# Replacements in a minibinder against an alphaproteobacterial tail assembly chaperone

Target sequence: MKFILTDIDRYWWPVVVRVPDPERAGRYLEQELEVFFEPESQDEAIARLEKSETLKTAREQIEHERQQLTDVVKGWRGVEDDDGNPFTFTADNFKRAINKSWFRQALYRAYRESLSGEEARLGN

Starting binder sequence: DDDDDDFDDFDEDDVEDAFEQLEEQFERALRRALRNDDDDDDNDGRSDSALRLFMKLIRRIRDWIDDGDDPEAIYFDIQFLEVQIPKIFGRR

Modelled complex:
């Protein structure tokens, strides 16, 4: 399939997350989900750099980073709540998820891999 | 599986390693861009601005590391910059 600039710029990508085990202190569960990425354009990336330069505090940097993740992640699947029920992708649920630093790290790692064309460890 | 330290542990060693990886990625992208001598003069406006911003932000990270600032905040800034590289300096 030839590269189609606008239609190929959206894709599902696997994400591997190490989640603290609520039942065993000091242990982690390796969990998997898929997210739907809509990567930013070059112009948008430049705007991210310009915005970052204006920020002065760690809180401002964190909010800018959270905003980028919110802008590039447009869906998820394979996500469950504590009871094993599907955890639907909504703005509120995603906001709750990215409050966790281990989830933000996993998302950035997966996003970087998707941009380089590298396969995620569990996906493709 | 007993690797508690892989989780969220943004100590100074982790930050230094991530920063070195960021610098290496940036240097590779910059070297590739400079090897395209025929394009430097024709495409300079956008590339020069992005390059100057990126270098300034990398220097800010070095300053934060040297000043002993919050490793967690520094680590996220490193991740933030890493995802910009393929968009700004990506291959054609």
């Amino acid at each position: 399939m030839k590269f189609i600039l606008t239609d190929i710029d959206r894709y599902w990508w696997p994400v591997v997350v190490r989640v603290p085990d609520p039942e065993r202190a000091g242990r982690y569960l390796e969990q998997e989900l898929e997210v739907f990425f809509e990567p930013e354009s070059q112009d948008e990336a430049i705007a991210r750099l310009e915005k970052s330069e204006t920020l002065k505090t760690a809180r401002e940097q964190i909010e800018h980073e959270r905003q980028q993740l919110t802008d590039v992640v447009k869906g998820w699947r394979g996500v469950e709540d504590d009871d094993g029920n599907p955890f639907t992708f909504t703005a509120d649920n995603f906001k709750r998820a990215i409050n966790k630093s281990w989830f933000r790290q996993a998302l950035y790692r997966a996003y970087r891999e998707s941009l380089s064309g590298e396969e995620a460890r569990l996906g493709n | 599986d007993d690797d508690d330290d892989d989780f969220d542990d943004f100590d100074e060693d982790d930050v230094e390693d991530a920063f070195e990886q960021l610098e290496e990625q940036f240097e590779r992208a910059l070297r590739r861009a400079l090897r395209n001598d025929d394009d430097d003069d024709d495409n300079d406006g956008r590339s020069d601005s992005a390059l100057r911003l990126f270098m300034k932000l990398i220097r800010r990270i070095r300053d934060w590391i040297d000043d002993g600032d919050d490793p967690e905040a520094i680590y996220f800034d490193i991740q933030f910059l890493e995802v910009q590289i393929p968009k700004i300096f990506g291959r054609r």

All structures and binding outcomes described here came from computation, and none was measured experimentally.

## V83D/P86F

In helix 3 of the binder, V83 lay against target Y108, Y111 and R112, and P86 against target L115. Replacing both was predicted to weaken binding severely. No reliable complex emerged. Aspartate may have been poorly suited to the aromatic surroundings, although the bulky phenylalanine could also have contributed.

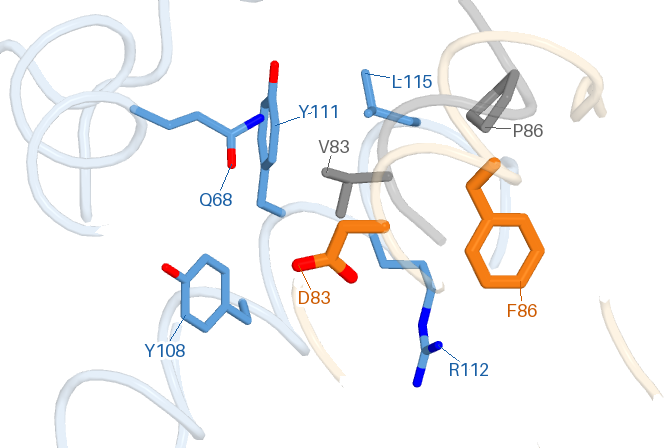
Binder V83D/P86F near target Y108, Y111, R112 and L115, with old side chains in gray, new ones in orange and target residues in blue. Dashes in these pictures mark polar contacts in a single prediction; some don't hold up in repeat predictions, and the text doesn't count them.

## D4Y/L57H/V83I

Binder loop residue D4 grazed target Y28, L57 in helix 2 contacted target L49, S52 and E53, and V83 met the target tyrosines. This candidate greatly underperformed in silico. Its placement was uncertain, leaving the polar histidine and the larger isoleucine as plausible but unseparated causes.

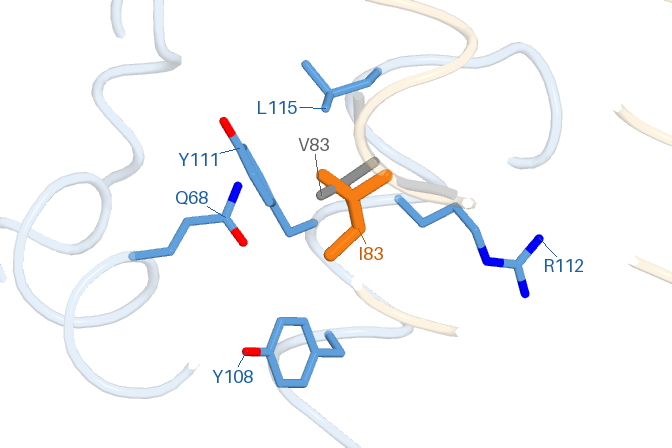
Binder V83I beside target Y108, Y111 and R112.

## D8F/I88M

Binder loop residue D8 had no consistent partner, while I88 in helix 3 touched target A45 and L49 and made a backbone hydrogen bond to target Q42. The pair was predicted to be deleterious. F8 only brushed target S101. M88 kept the nonpolar contacts and reached target I46, but the hydrogen bond disappeared, as did binder Q79's contacts with target Q105. Flexible methionine may have seated the helix less well.

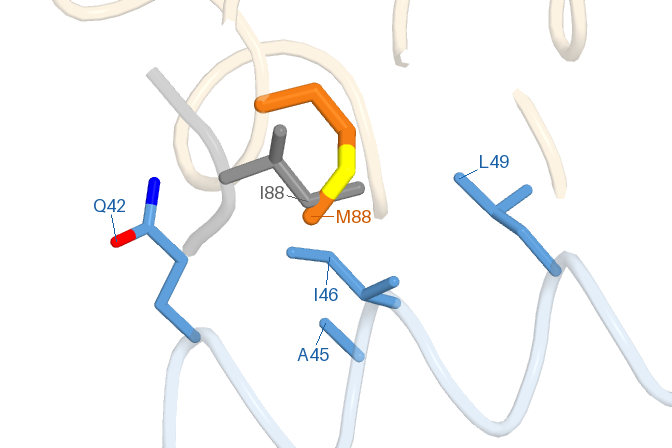
Binder I88M among target Q42, A45, I46 and L49.

## F10T/E16L/F76N

Binder loop residue F10 touched target Q105, E16 in helix 1 had no lasting contact, and F76 in helix 3 rested on target E65, S101 and R104. Together the replacements were predicted to be neutral. T10 hydrogen-bonded to target Q105 and N76 to target R104, while L16 stayed unengaged. On this polar surface, hydrogen bonds apparently could substitute for aromatic contact. The parent sequence was retained.

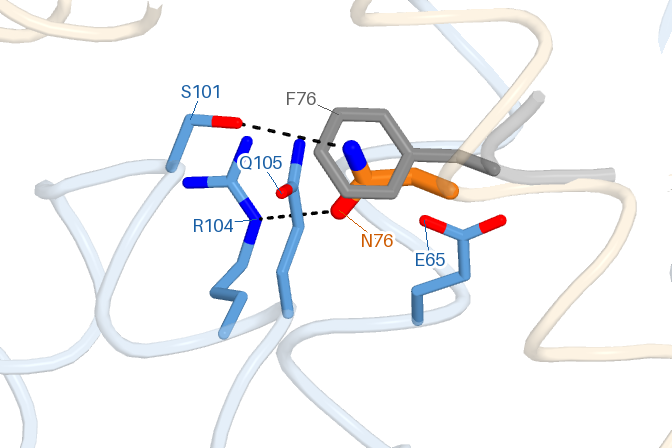
Binder F76N near target E65, S101, R104 and Q105.

## F7E/V83L/Q84E

Binder loop residue F7 skimmed target R18, V83 adjoined target Y108, Y111 and R112, and Q84 in helix 3 touched target L49. The candidate was predicted to bind much more weakly, and it could not be placed with confidence. Leucine may have fitted the valine site badly, or the added negative charges may have been unfavorable.

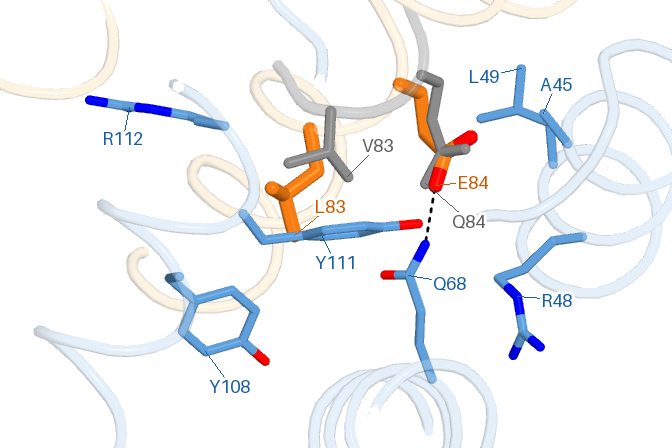
Binder V83L/Q84E near target L49, Q68, Y108, Y111 and R112.

## Q25K/E72Q/Y75M

Q25 in binder helix 1 lay at the edge of target R112. In helix 3, E72 formed a salt bridge with target R104 and Y75 contacted target Q105. These replacements were predicted to diminish binding sharply. Q72 and M75 lost their partners, and K25 brought a positive charge near target R112. Repulsion probably compounded the lost contacts.

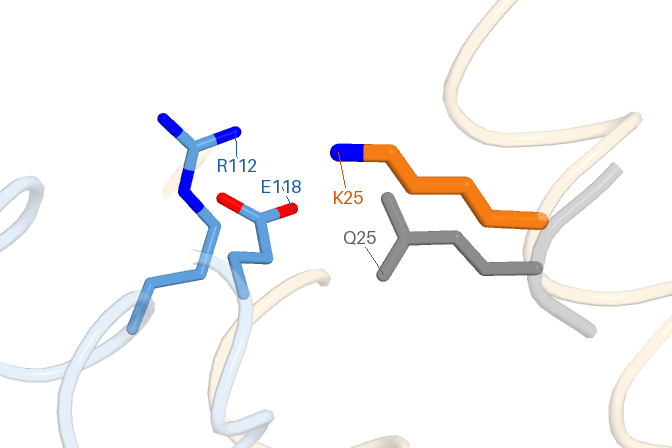
Binder Q25K with target R112 and E118.

## L57R/F76N/V83A

Binder L57 covered target L49, S52 and E53, F76 met target E65, S101 and R104, and V83 faced the target tyrosines. The combination was predicted to be strongly deleterious. R57 gained a hydrogen bond to target S52 and a salt bridge with target E65, but left target L49, and binder R60 lost its bond to the target S52 side chain. N76 and A83 made only marginal contact. The new polar bonds apparently did not repay the lost nonpolar contact.

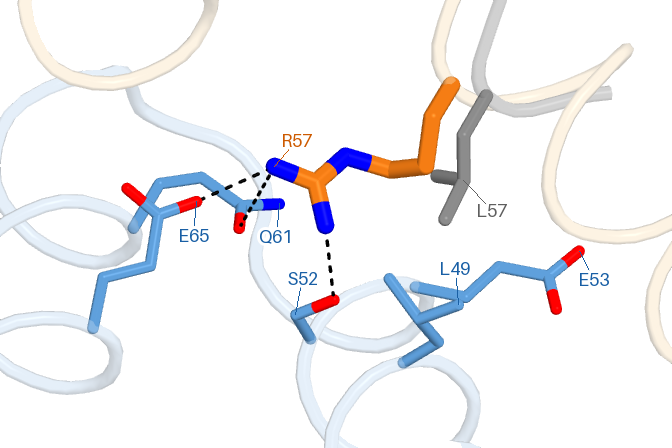
Binder L57R among target L49, S52, E53, Q61 and E65.

## L57W/E72I/Y75I

This candidate altered binder L57, next to target L49, S52 and E53, together with E72 and Y75, the partners of target R104 and Q105. It underperformed in silico by a wide margin. W57 exchanged target E53 for Q61, and binder R60 again lost its bond to the target S52 side chain, suggesting crowding. I72 could not form the salt bridge and I75 made no lasting contact, so the cause may have been shared.

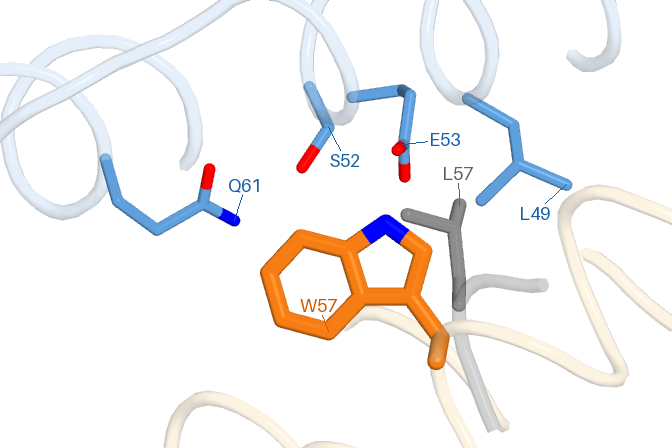
Binder L57W among target L49, S52, E53 and Q61.

## D9V/Q79L

Binder loop residue D9 had no regular partner. Q79 in helix 3 lay against target Q105 and Y108 and hydrogen-bonded to the Q105 backbone. The pair was predicted to strengthen binding, and the candidate became the parent sequence. L79 kept both neighbors without the hydrogen bond, while V9 lightly touched target Q105. Leucine probably suited the tyrosine ring better, although the two replacements were not tested apart.

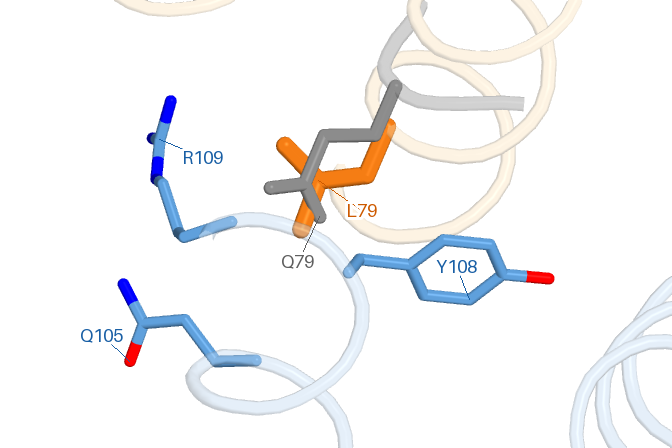
Binder Q79L beside target Q105, Y108 and R109.

## W64F/A73K/R91Q

In the new parent sequence, W64 in helix 2 contacted target T57 and A58, A73 in helix 3 contacted target A58 and I62, and loop residue R91 was unengaged. The replacements were predicted to weaken binding greatly. The binder adopted a different pose, with K73 hydrogen-bonded to target Q61 and lying against target E65, and neither F64 nor Q91 in steady contact. Lysine may have been too long and polar for the alanine site.

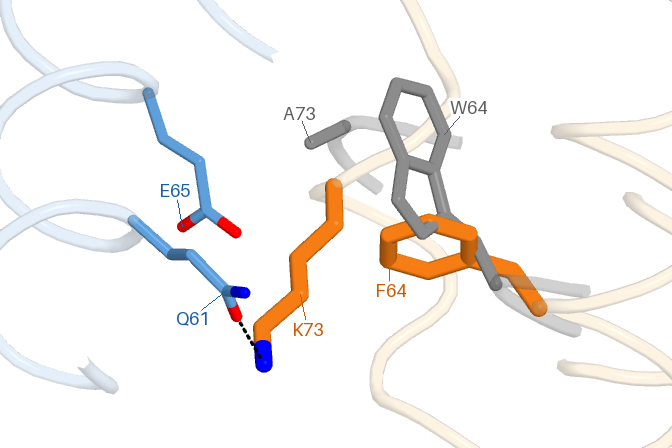
Binder W64F/A73K near target Q61 and E65, with the old binder superimposed on the new pose.

## K56M/K87V

K56 in binder helix 2 formed a salt bridge with target E53. K87 in helix 3 touched target E40 and A45, with hydrogen bonds to the E40 backbone and, through its own backbone, to target Q42. Predicted binding was essentially unchanged, and the parent sequence was kept. M56 still touched target E53, and V87 met target A45 and L115. Nonpolar contact may have offset the lost polar bonds.

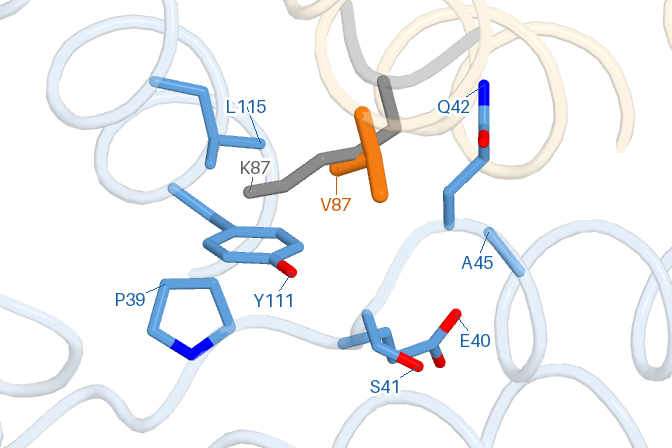
Binder K87V near target E40, Q42, A45 and L115.

## F76L/F80I

Binder F76 now spanned target I62, S101, R104, Q105 and Y108, while F80, also in helix 3, sat among target R48, S52, H64, E65 and Q68. Replacing both rings was predicted to be highly deleterious. No dependable pose was obtained. Because position 76 had tolerated asparagine in one candidate, an underfilled site at position 80 was the likelier cause.

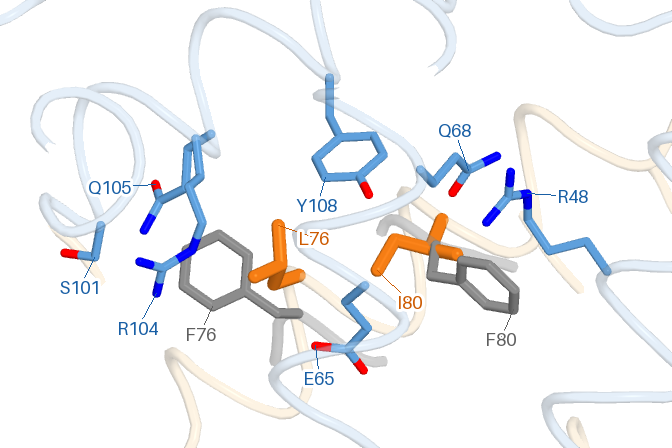
Binder F76L/F80I near target R48, E65, Q68, R104 and Y108.

## L53S/K56R/F80D

In binder helix 2, L53 contacted target L49, E50 and E53, and K56 paired with target E53. F80 occupied the site beside target H64 and E65. Much weaker binding was predicted for this candidate. R56 preserved the salt bridge, and S53 hydrogen-bonded to target E53 but lost target E50. D80 bonded to target Q68 and Y108, yet placed its charge near target E65. Repulsion and the loss of nonpolar bulk probably outweighed the new bonds.

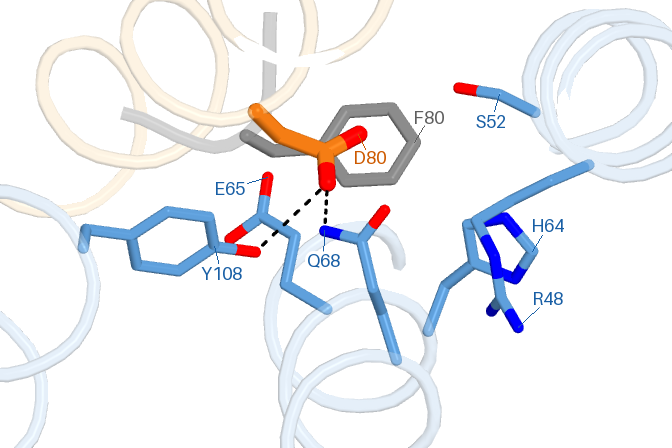
Binder F80D among target H64, E65, Q68 and Y108.

## F7Q/R60P/L79D

Binder F7 now rested on target P20, Y28 and W102, and L79 on target Q105 and Y108. R60 in helix 2 hydrogen-bonded to the target S52 side chain and the target S52 and L55 backbones. The candidate was predicted to diminish binding drastically, and its pose was unresolved. Proline could not supply arginine's bonds and may have distorted the helix, while the other replacements removed hydrophobic side chains.

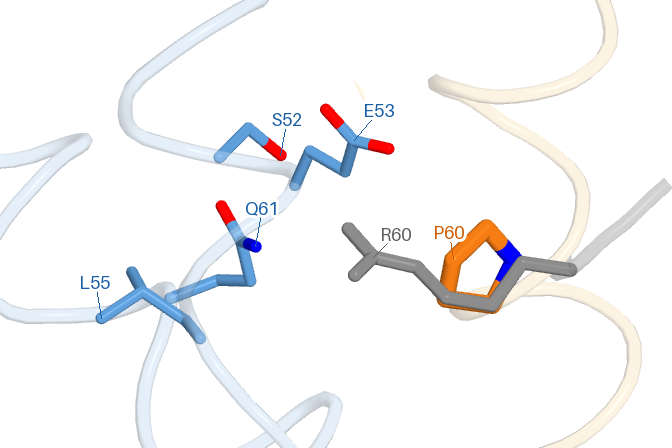
Binder R60P near target S52 and L55, with the variant superimposed on the earlier design's pose.

## I74T/F80Y

I74 in binder helix 3 only grazed target A58, whereas F80 was surrounded by target R48, S52, H64, E65 and Q68. This pair underperformed in silico. T74 lost contact. Y80 kept its neighbors and added hydrogen bonds to target S52, H64 and the R48 backbone, but binder R60 lost its bond to the S52 side chain. The hydroxyl may have competed with that arginine.

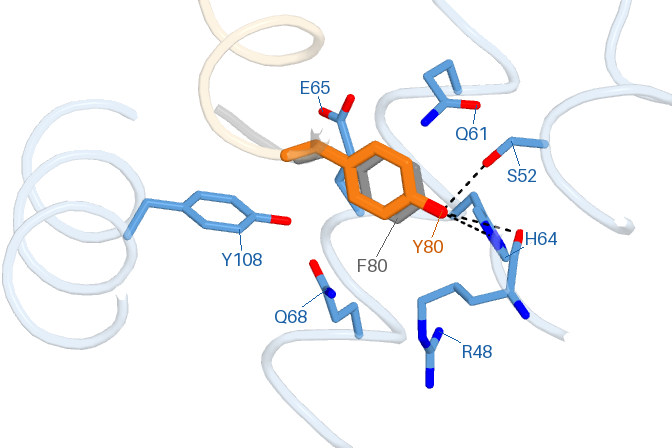
Binder F80Y among target R48, S52, H64, E65 and Q68.

## D6E/F10Y/A73L

Binder loop residue D6 had no stable partner, F10 now touched target S101, and A73 met target A58 and I62. The replacements were predicted to weaken binding. E6 remained free, Y10 merely brushed target Q105, and L73 kept alanine's partners. Binder K87 lost its backbone bond to target Q42, but these modest changes did not clearly explain the result.

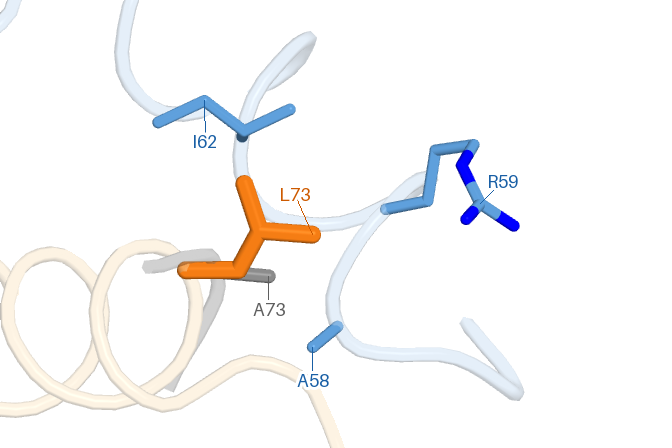
Binder A73L beside target A58, R59 and I62.

## E82W/I88S

In binder helix 3, E82 lay against target R112, and I88 contacted target A45, I46 and L49 while bonding through its backbone to target Q42. The candidate was predicted to bind far more weakly. No trustworthy complex was produced. Serine was probably too small and polar for the hydrophobic patch, and tryptophan removed a charge complementary to the arginine.

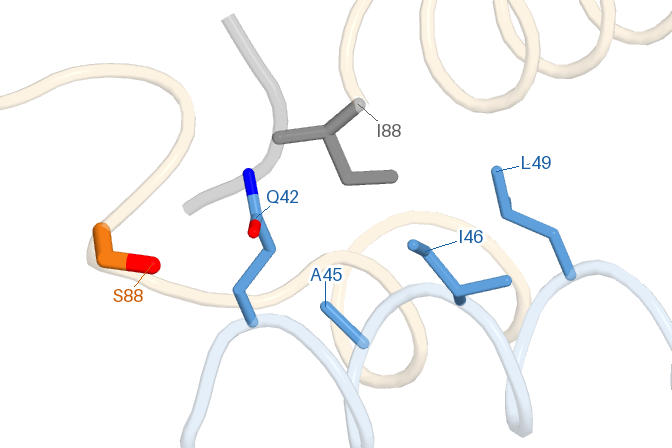
Binder I88S near target Q42, A45, I46 and L49, with the variant superimposed on the earlier design's pose.

## F76L/D77Q/K87L

In binder helix 3, F76 spanned the target surface around R104 and Q105, D77 touched target Q61 and lay near the like-charged target E65, and K87 met target E40, Q42 and A45. The combination was predicted to boost binding and was carried forward. Q77 hydrogen-bonded to target Q61 and E65, L87 contacted target E40, A45 and L115, and L76 retained target R104 and Q105. Binder Q84 gained a hydrogen bond to target Q68, while W64's contacts and E72's salt bridge were lost. Relief of charge repulsion and added nonpolar contact were plausible causes, though neither was isolated.

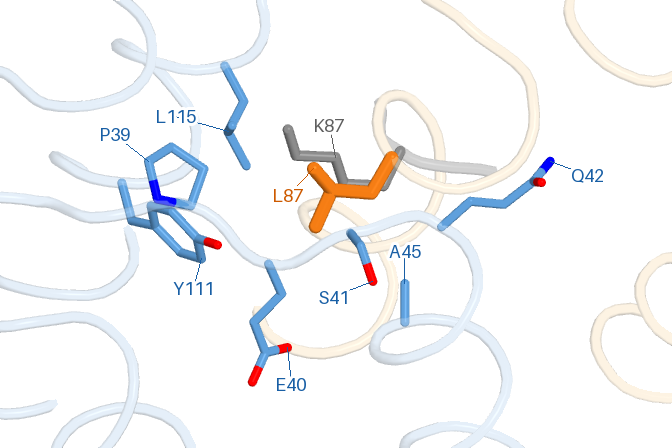
Binder K87L near target E40, Q42, A45 and L115.

## D9V/F76L/D77Q/Q79L/K87L

The best design combined these replacements. It was predicted to bind much more tightly than the starting binder, with a confidently modelled interface.

Final binder sequence: DDDDDDFDVFDEDDVEDAFEQLEEQFERALRRALRNDDDDDDNDGRSDSALRLFMKLIRRIRDWIDDGDDPEAIYLQILFLEVQIPLIFGRR

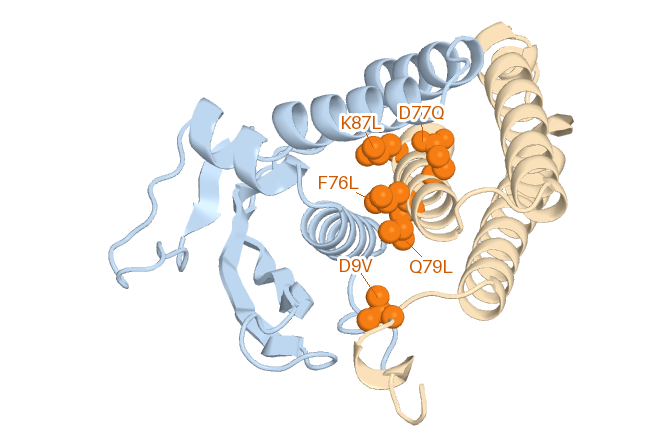
The final complex, with the target in pale blue, the binder in pale orange and side chains differing from the start as orange spheres.

## What the predictions favor against this target

Binder helices 2 and 3 carried the interface. Since replacements came in groups, the preferences at individual positions are inferences.

The predictions favored closely fitting hydrophobic side chains: binder L53, L57 and I88 around target L49, F80 beside target H64 and Q68, and L79 and V83 against target Y108. Every candidate that altered L57, F80, V83 or I88 underperformed in silico, even with chemically similar replacements. Binder position 87 accepted an aliphatic residue near target A45 and L115, with leucine in the best design. Position 76 did not require a ring, and position 73 fared best as alanine.

Among polar residues, the predictions favored binder R60 bonded to target S52 and L55, neutral Q77 beside target Q61 and E65, and E82 opposite target R112. Candidates that replaced E72 and Y75 together also fared poorly.

The predictions argued against acidic side chains near target E65, added positive charge near target R112, proline at binder position 60, and trading well-fitted nonpolar contact for extra hydrogen bonds.